# Notes on a nanobody against a glyoxalase/bleomycin resistance family protein

## The two sequences

The target was a glyoxalase/bleomycin resistance protein/dioxygenase superfamily protein from Oxalobacteraceae, and the sequence may be one domain of it. The binder was a nanobody, numbered sequentially along the chain shown.

Target: MHAWLKPAIPKLASLNIERSVVFFEHLGFERVLVEPTVAMVSRGPVDIHFWLTSDASVPRATGCRVNVDDIEALYQEYLALDVVHPDDLLGDKAWGKREFSILDIDGNVLTFAAAIPAAA

Starting binder: QVQLVESGGGLVQAGGTLKLSCAASGSTPFIYKSAWYRQAPGKQRELVASIFVNGITNYADSVKGRFTISKDNAENTLYLRMNSLKPEDTAVYYCKAGTFDVEGPVDYWGQGTQVTVSS

Backbone model:
Amino acid sequence: MHAWLKPAIPKLASLNIERSVVFFEHLGFERVLVEPTVAMVSRGPVDIHFWLTSDASVPRATGCRVNVDDIEALYQEYLALDVVHPDDLLGDKAWGKREFSILDIDGNVLTFAAAIPAAA
Amino acid sequence: QVQLVESGGGLVQAGGTLKLSCAASGSTPFIYKSAWYRQAPGKQRELVASIFVNGITNYADSVKGRFTISKDNAENTLYLRMNSLKPEDTAVYYCKAGTFDVEGPVDYWGQGTQVTVSS
Repeated sequence: MHAWLKPAIPKLASLNIERSVVFFEHLGFERVLVEPTVAMVSRGPVDIHFWLTSDASVPRATGCRVNVDDIEALYQEYLALDVVHPDDLLGDKAWGKREFSILDIDGNVLTFAAAIPAAA
Repeated sequence: QVQLVESGGGLVQAGGTLKLSCAASGSTPFIYKSAWYRQAPGKQRELVASIFVNGITNYADSVKGRFTISKDNAENTLYLRMNSLKPEDTAVYYCKAGTFDVEGPVDYWGQGTQVTVSS
């Protein structure tokens, strides 16, 4: 029997490590480790790592998905920060999830997803 | 301390074109999102267009297809090209630079430039 996998930890590209950490602190994450070329932040059970690049095209092409229990509350929190992706507002998607996306400080896309509640 | 200065406003006939500029000077922090807002007399300030650090743009429905937001990172300048202007576009236009500081989100605003569109 093989070992069971635990949830993945996304690695996002950053043009400036401290700036990415500060941005995610405003998203409700806490810094876990901050080094000149890497960092780790967490919010509840979600860990995110950053790695330094000088190529601005890299963070613009990367991102991750994060499962959320109370997606409506999170949406209001991030809408108030003016970070919601204008082409992916909160909504029910064709693949059966309720989702929205944000852009981080360097252009990484984070998509937050939850189950659509069953109809009454 | 960043300072934003708008220019390019003025009086123009309906159907005309204007290009607004917003120059940033001083110690400019990293800008996450740039935007143009406008405020007509007796109305609330409203978003016209925005551009994110990765180049993604957003437009108010009333200006889609007529206005274009762009930026020149080398010149640290934000632009708004306004085509097919209507009297309803008459307003003071403000540029905004959105940043994130250790203490929180920080927005910087210009002083505004008047655009008047005559019938």

Nothing described here was made or tested in a laboratory: the structures and the binding outcomes are all computed. Each design carried one or two edits to the running best, and replaced it only if it was predicted to bind better.

## The site

The target's site combined an oily patch with charged surroundings. F23, V22 and H26 lay on helices with E18, R19, R60 and L81; L103, D104, G107 and R31 lay on strands; D82, V83, V84, H85, P86, I105 and D106 lay in loops.

All three binder loops met it. In CDR1, F30 lay against R19 and I105, Y32 sat among F23, V83, L103, D104 and I105, and K33 paired its charge with D82. In CDR2, F52 and I56 covered P86 and L103, while N54 touched R60, L103 and G107. In CDR3, K96 also paired with D82, and F100 rested on F23, H26 and V83.

## CDR3 against D82 and F23

The first design changed K to I at position 96. Within the binder, this edit was predicted to decrease affinity for the target, and it was not carried forward. The binder's K96 had formed a salt bridge with the target's D82; I96 had no steady contact. A likely reason is that an uncharged, oily side chain cannot answer the acid's negative charge. Two new backbone hydrogen bonds to H26, from V102 and G104, did not make up the difference.

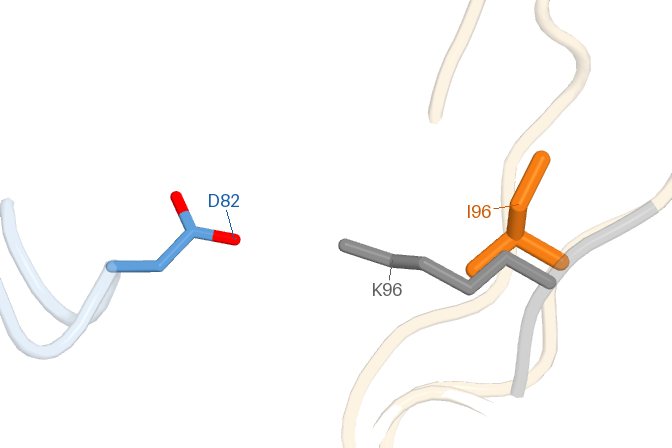
K to I at position 96 near the target's D82, with the old side chain in gray, the new one in orange and the target in blue. Throughout, dashed lines are the polar contacts of just the one model drawn; the description keeps to bonds found in a majority of the models.

Next came F to I at position 100. Next to the running best, this variant was predicted to bind the target far worse, so F100 stayed. The aromatic ring had lain against F23, H26 and V83 of the target. The model could not place I100 with confidence, so the contacts offer no firm explanation, though the loss of a large aromatic surface may have contributed.

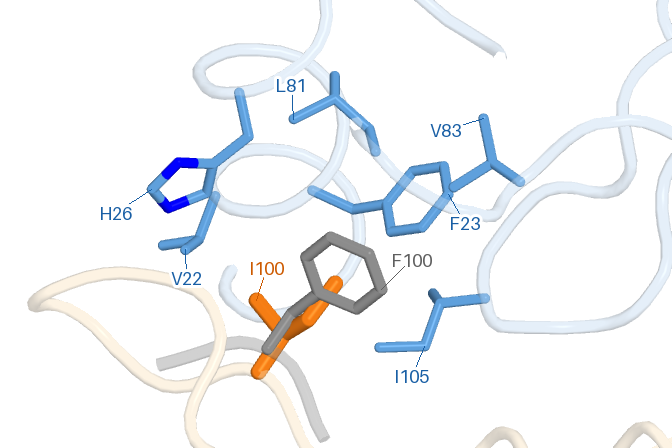
F to I at position 100, drawn with the target's V22, F23, H26, L81, V83 and I105.

## CDR2 by R60, and its neighbors

Another design joined N to S at position 54 in CDR2 with V to R at position 102 in CDR3. Predicted affinity after the two edits stood above that of the running best, and both were carried forward. S54 kept its contact with R60 but gave up those with L103 and G107. V102 had only brushed V22 and H26, whereas R102 formed a salt bridge with the target's E18, despite sitting near the like charge of R31. The new charge pairing may have helped, but the edits came together and their shares cannot be separated.

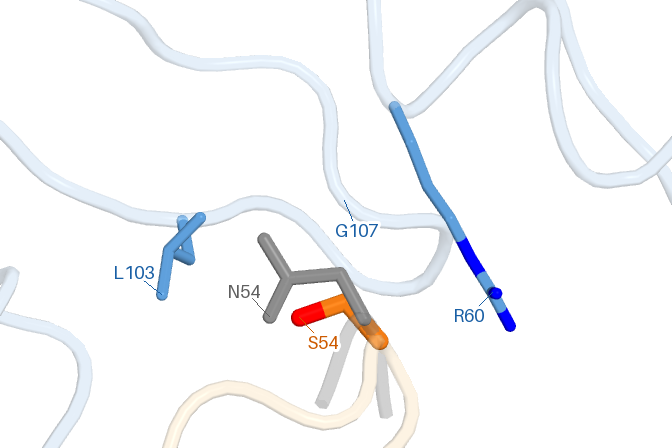
N to S at position 54, with the target's R60, L103 and G107.

The following design paired Y to W at position 32 with F to I at position 100. If I had to sum up the pair in a word, it'd be neutral, as a prediction; neither edit was kept. W32 still lay against F23, V83 and I105, but lost Y32's contact with D104 and its side-chain hydrogen bond to the backbone of L103. I100 held on to F23 and H26 and let go of V83. The salt bridge between K96 and D82 also disappeared, while R102 paired with E25 instead of E18. One reading is that the large aromatic W offset some of what was lost, but the pair cannot show this.

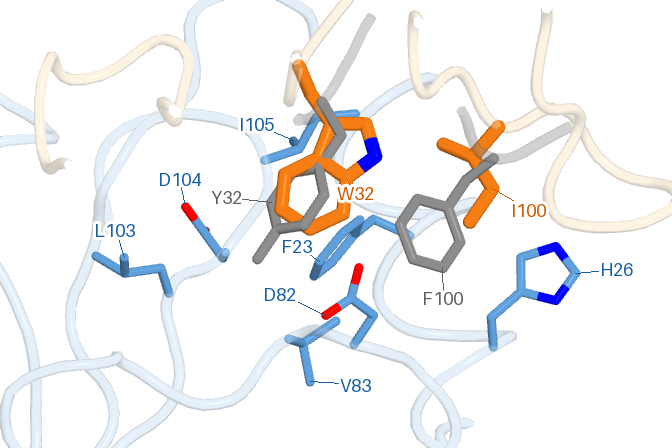
Y to W at position 32 and F to I at position 100, with the target's F23, H26, D82, V83, L103, D104 and I105.

Position 53 in CDR2 then went from V to S. Model output for V to S at position 53: improved binding to the target. The edit joined the running best. V53 had only grazed R60 and I105; the side chain of S53 formed a hydrogen bond to the backbone of I105. A small polar side chain probably suited this spot better than an oily one, which had little to rest against.

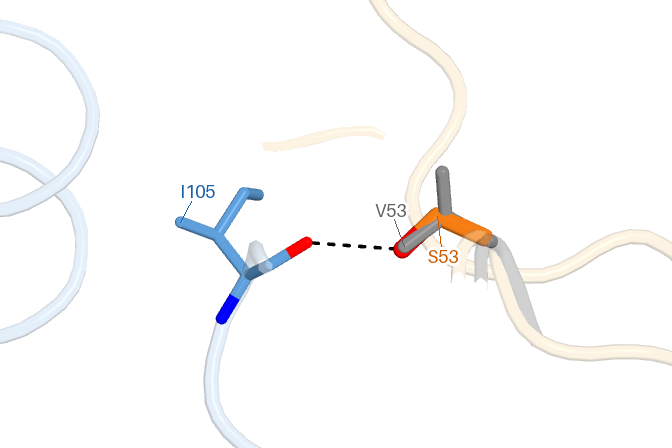
V to S at position 53, beside the target's I105.

The next design combined I to V at position 56 in CDR2 with G to L at position 98 in CDR3. Within the binder, these two edits were predicted to increase affinity for the target, and both were carried forward. V56 kept the contact with L103 and exchanged H85 for P86. G98 had made no steady contact, while L98 lay against D82. K33 also gained a side-chain hydrogen bond to the backbone of D82. The added side chain at 98 may have filled unused space, but neither edit was tested alone.

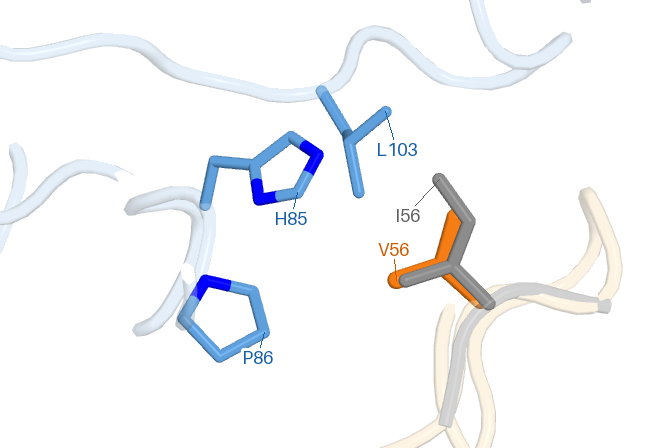
I to V at position 56, with the target's H85, P86 and L103.

## CDR1 and the rim of CDR3

Here F to Y at position 30 was paired with F to W at position 100. Next to the running best, this variant was predicted to bind the target worse, and both edits were dropped. Y30 kept R19 and I105 and added a side-chain hydrogen bond to the backbone of I105. W100 kept F23, H26 and V83 and added I105. Yet Y32 lost its side-chain hydrogen bond to the backbone of V83. The bulkier W may have disturbed its neighbors, but the contacts, mostly kept or gained, do not settle the matter.

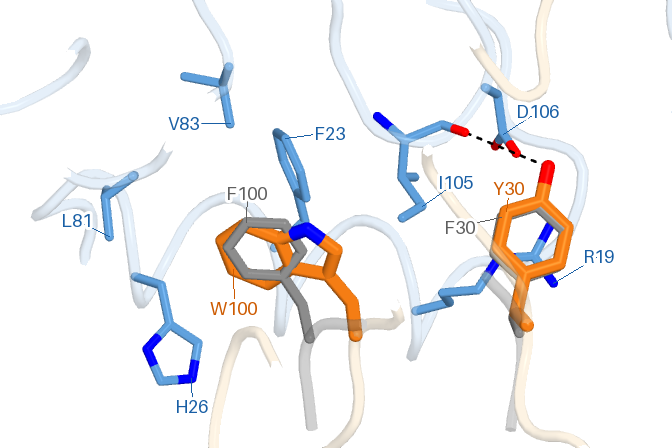
F to Y at position 30 and F to W at position 100, with the target's R19, F23, H26, L81, V83, I105 and D106.

Another design changed S to D at position 53 and G to S at position 104. Predicted affinity after the two edits stood level with that of the running best, which was left unchanged. D53 only skimmed R60 and lost S53's hydrogen bond to the backbone of I105; the backbone bond from S54 to R60 went too. S104, like G104, merely brushed H26. D53's negative charge near the positive R60 may have softened those losses, though no salt bridge was modelled.

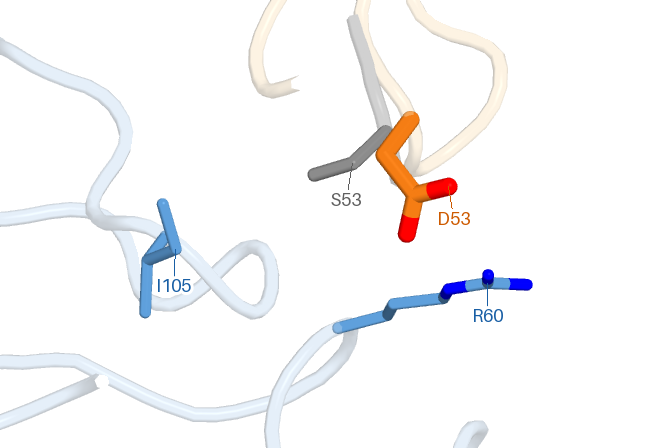
S to D at position 53, with the target's R60 and I105.

The next pair was K to R at position 33 and R to S at position 102. If I had to sum up these edits in a word, it'd be worse, by prediction, and neither was kept. R33 preserved the salt bridge with D82 but not K33's hydrogen bond to that residue's backbone, and L98 came away from D82. At 102, R had sat near the target's R31, a like charge; S102 only touched V22 and H26 in passing. Easing that repulsion brought no predicted gain, so the weaker hold on D82 is the likelier reason.

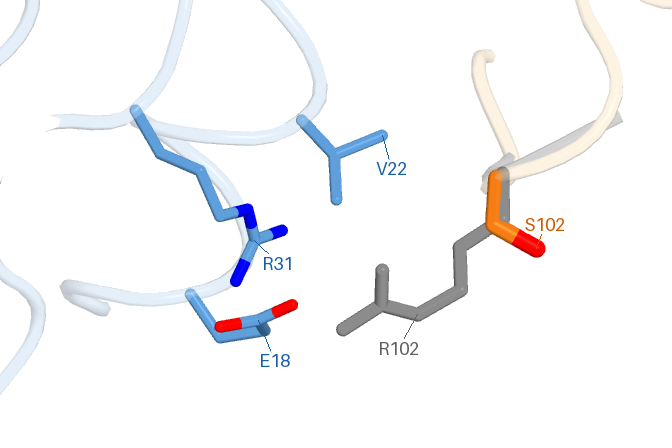
R to S at position 102, with the target's E18, V22 and R31.

F to Y at position 30 then returned, this time with E to Q at position 103. Model output for the pair: unaltered binding to the target. Neither was carried forward. Y30 lay against R19 and I105 just as F30 had, without the hydrogen bond modelled earlier. Q103 skirted H26 much as E103 did. The likely reason is that Y kept the aromatic ring while its added polar group found no partner.

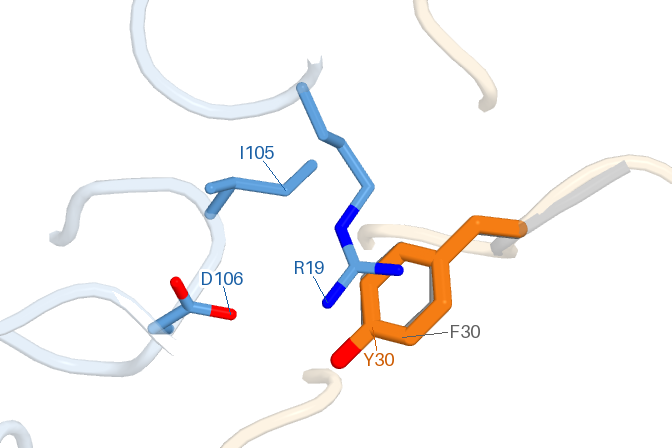
F to Y at position 30, with the target's R19, I105 and D106.

## Position 32 in CDR1

This design changed Y to D at position 32. Within the binder, the edit was predicted to decrease affinity for the target by a large margin, and Y32 stayed. Y32 had lain against F23, V83, D104 and I105, with side-chain hydrogen bonds to the backbones of V83 and L103. D32 only grazed the same four residues and made neither bond. A small charged side chain probably could not cover the oily surface that the ring had covered.

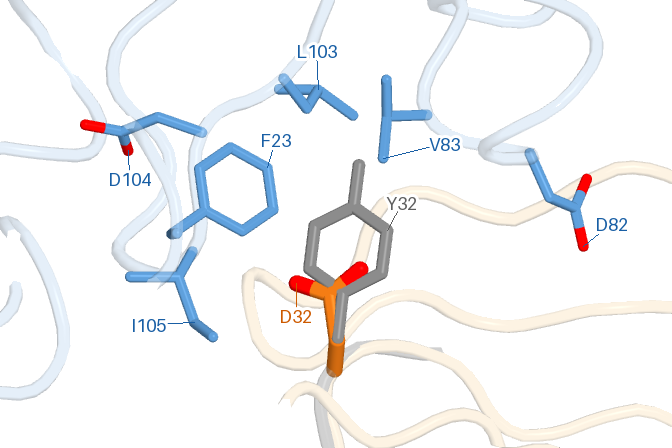
Y to D at position 32, with the target's F23, D82, V83, L103, D104 and I105.

Next, Y to N at position 32 came with G to D at position 104. Next to the running best, this variant was predicted to bind the target far worse, and both edits were discarded. N32 made only light contact with F23, V83 and I105 and lost both hydrogen bonds. D104 brushed H26 as G104 had, while E103 gained a backbone bond to H26. N is uncharged, so the shortfall at 32 seems to follow from lost size and aromaticity rather than charge alone, though D104 may have added to it.

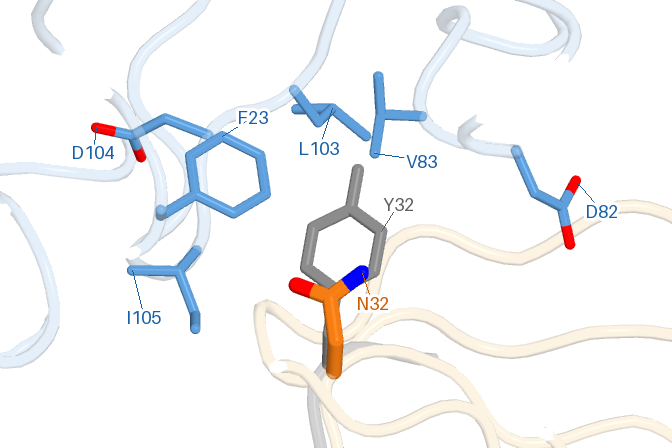
Y to N at position 32, with the target's F23, D82, V83, L103, D104 and I105.

## CDR3 around F23 and L81

The next design combined F to W at position 100 with P to Y at position 105. Predicted affinity after the two edits stood far below that of the running best, and neither was kept. W100 held F23 and H26 but traded V83 for I105. P105 had rested on L81; Y105 made only glancing contact with H26, L81 and D82. Y32 again lost its hydrogen bond to the backbone of V83. Added bulk may have upset this region, but the pair does not show which edit mattered more.

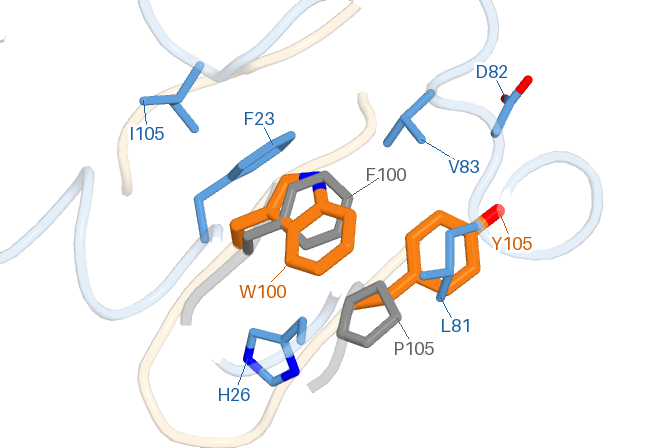
F to W at position 100 and P to Y at position 105, with the target's F23, H26, L81, D82, V83 and I105.

P to L at position 105 was then modelled alone. If I had to sum up this edit in a word, it'd be much worse, again only as a prediction; P105 remained. L105 kept L81 and added F23, so its own contacts grew. Around it, however, F100 gave up V83 for R19, V22 and I105, Y32 lost its bond to the backbone of V83, and V56 lost P86. The larger side chain may have crowded F100 out of its former place.

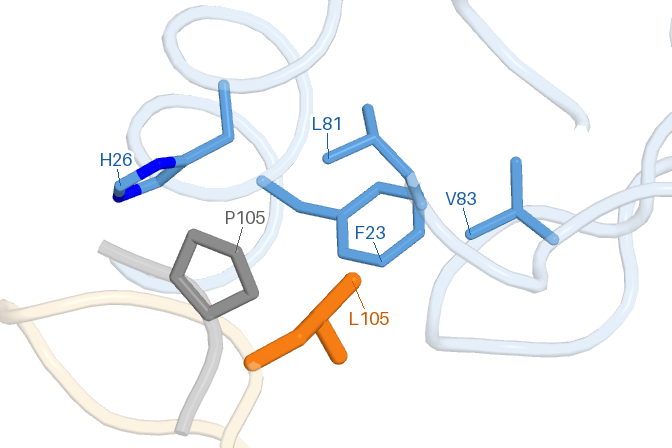
P to L at position 105, with the target's F23, H26, L81 and V83.

## CDR2 at P86, CDR1 at D82

This design changed F to L at position 52 and G to Q at position 104. Model output for the pair: strongly impaired binding to the target. Both edits were left out. F52 had lain across P86 and L103, while G104 only brushed H26. Neither new side chain could be placed reliably, so the contacts do not explain the drop; losing the aromatic ring at 52 is one possible cause.

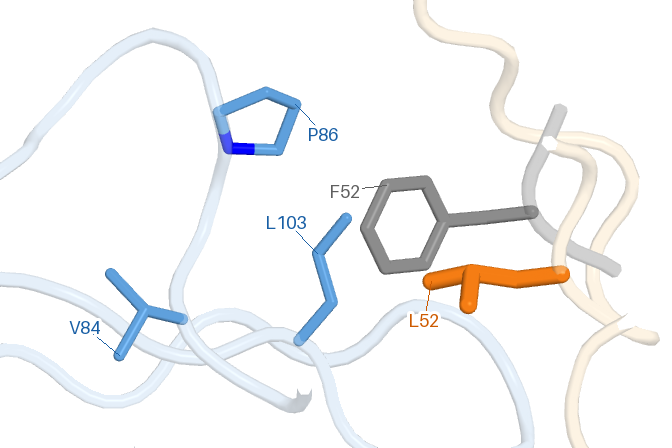
F to L at position 52, with the target's V84, P86 and L103.

The next design joined K to R at position 33 with R to Y at position 102. Within the binder, these edits were predicted to decrease affinity for the target by a large margin, and the running best stood. R33 only touched D82, without K33's salt bridge or hydrogen bond. Y102 lay against E18. L98 lost D82, F100 swapped V83 for I105, and Y32 lost its bond to the backbone of V83. Much of the hold on D82 and V83 had gone, which probably outweighed the new contact at E18.

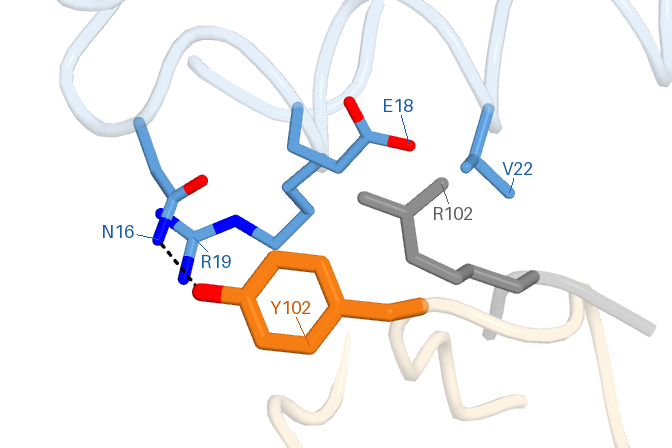
R to Y at position 102, with the target's N16, E18, R19 and V22 and the old binder laid onto the new pose.

## The final design

The overall best was the running best after I to V at position 56 and G to L at position 98. It also carried N to S at 54, V to R at 102 and V to S at 53, and was predicted to bind far better than the starting binder.

Final binder: QVQLVESGGGLVQAGGTLKLSCAASGSTPFIYKSAWYRQAPGKQRELVASIFSSGVTNYADSVKGRFTISKDNAENTLYLRMNSLKPEDTAVYYCKALTFDREGPVDYWGQGTQVTVSS

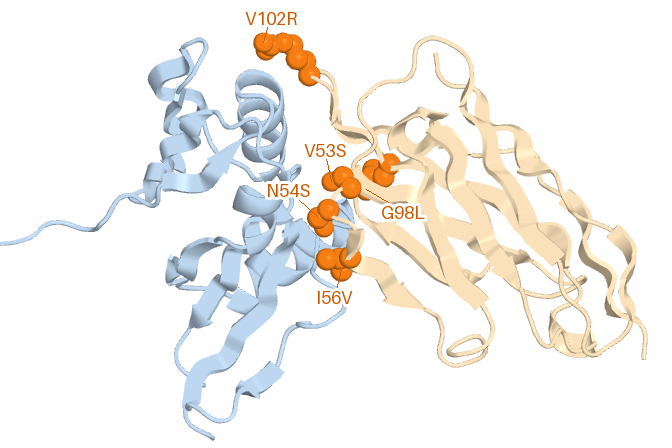
The whole final complex, with the target in pale blue, the binder in pale orange and the side chains that differ from the start as orange spheres.

## What this target wants from a binder

The predictions favored a large aromatic side chain at 32, facing F23, V83 and I105. D failed there alone and N failed in a pair, while W was tolerated in a pair. F served best at 100, against F23, H26 and V83: I was far worse alone but neutral beside W32, and W did poorly in both of its pairs. At 30, Y was tolerated in one pair, so an aromatic ring appeared to be enough. F52 is best kept, though its only replacement came with another edit.

D82 called for positive charge. K96 was favored over I, and K33 over R, although both R33 designs also changed position 102. At 102, R was kept over S and Y with the same doubt, and its benefit over V was never isolated.

Near R60 and I105, position 53 favored polar S over oily V, and D was tolerated in a pair. S54, V56 and L98 arrived in favorable pairs, so their separate worth is unknown. P105 is best left alone, since L was far worse by itself and Y far worse in a pair.

For this target, then, the predictions favor aromatic cover over the oily patch, positive charge at D82 and a small polar residue at 53. They advise against small polar side chains at 32 and extra bulk at 105.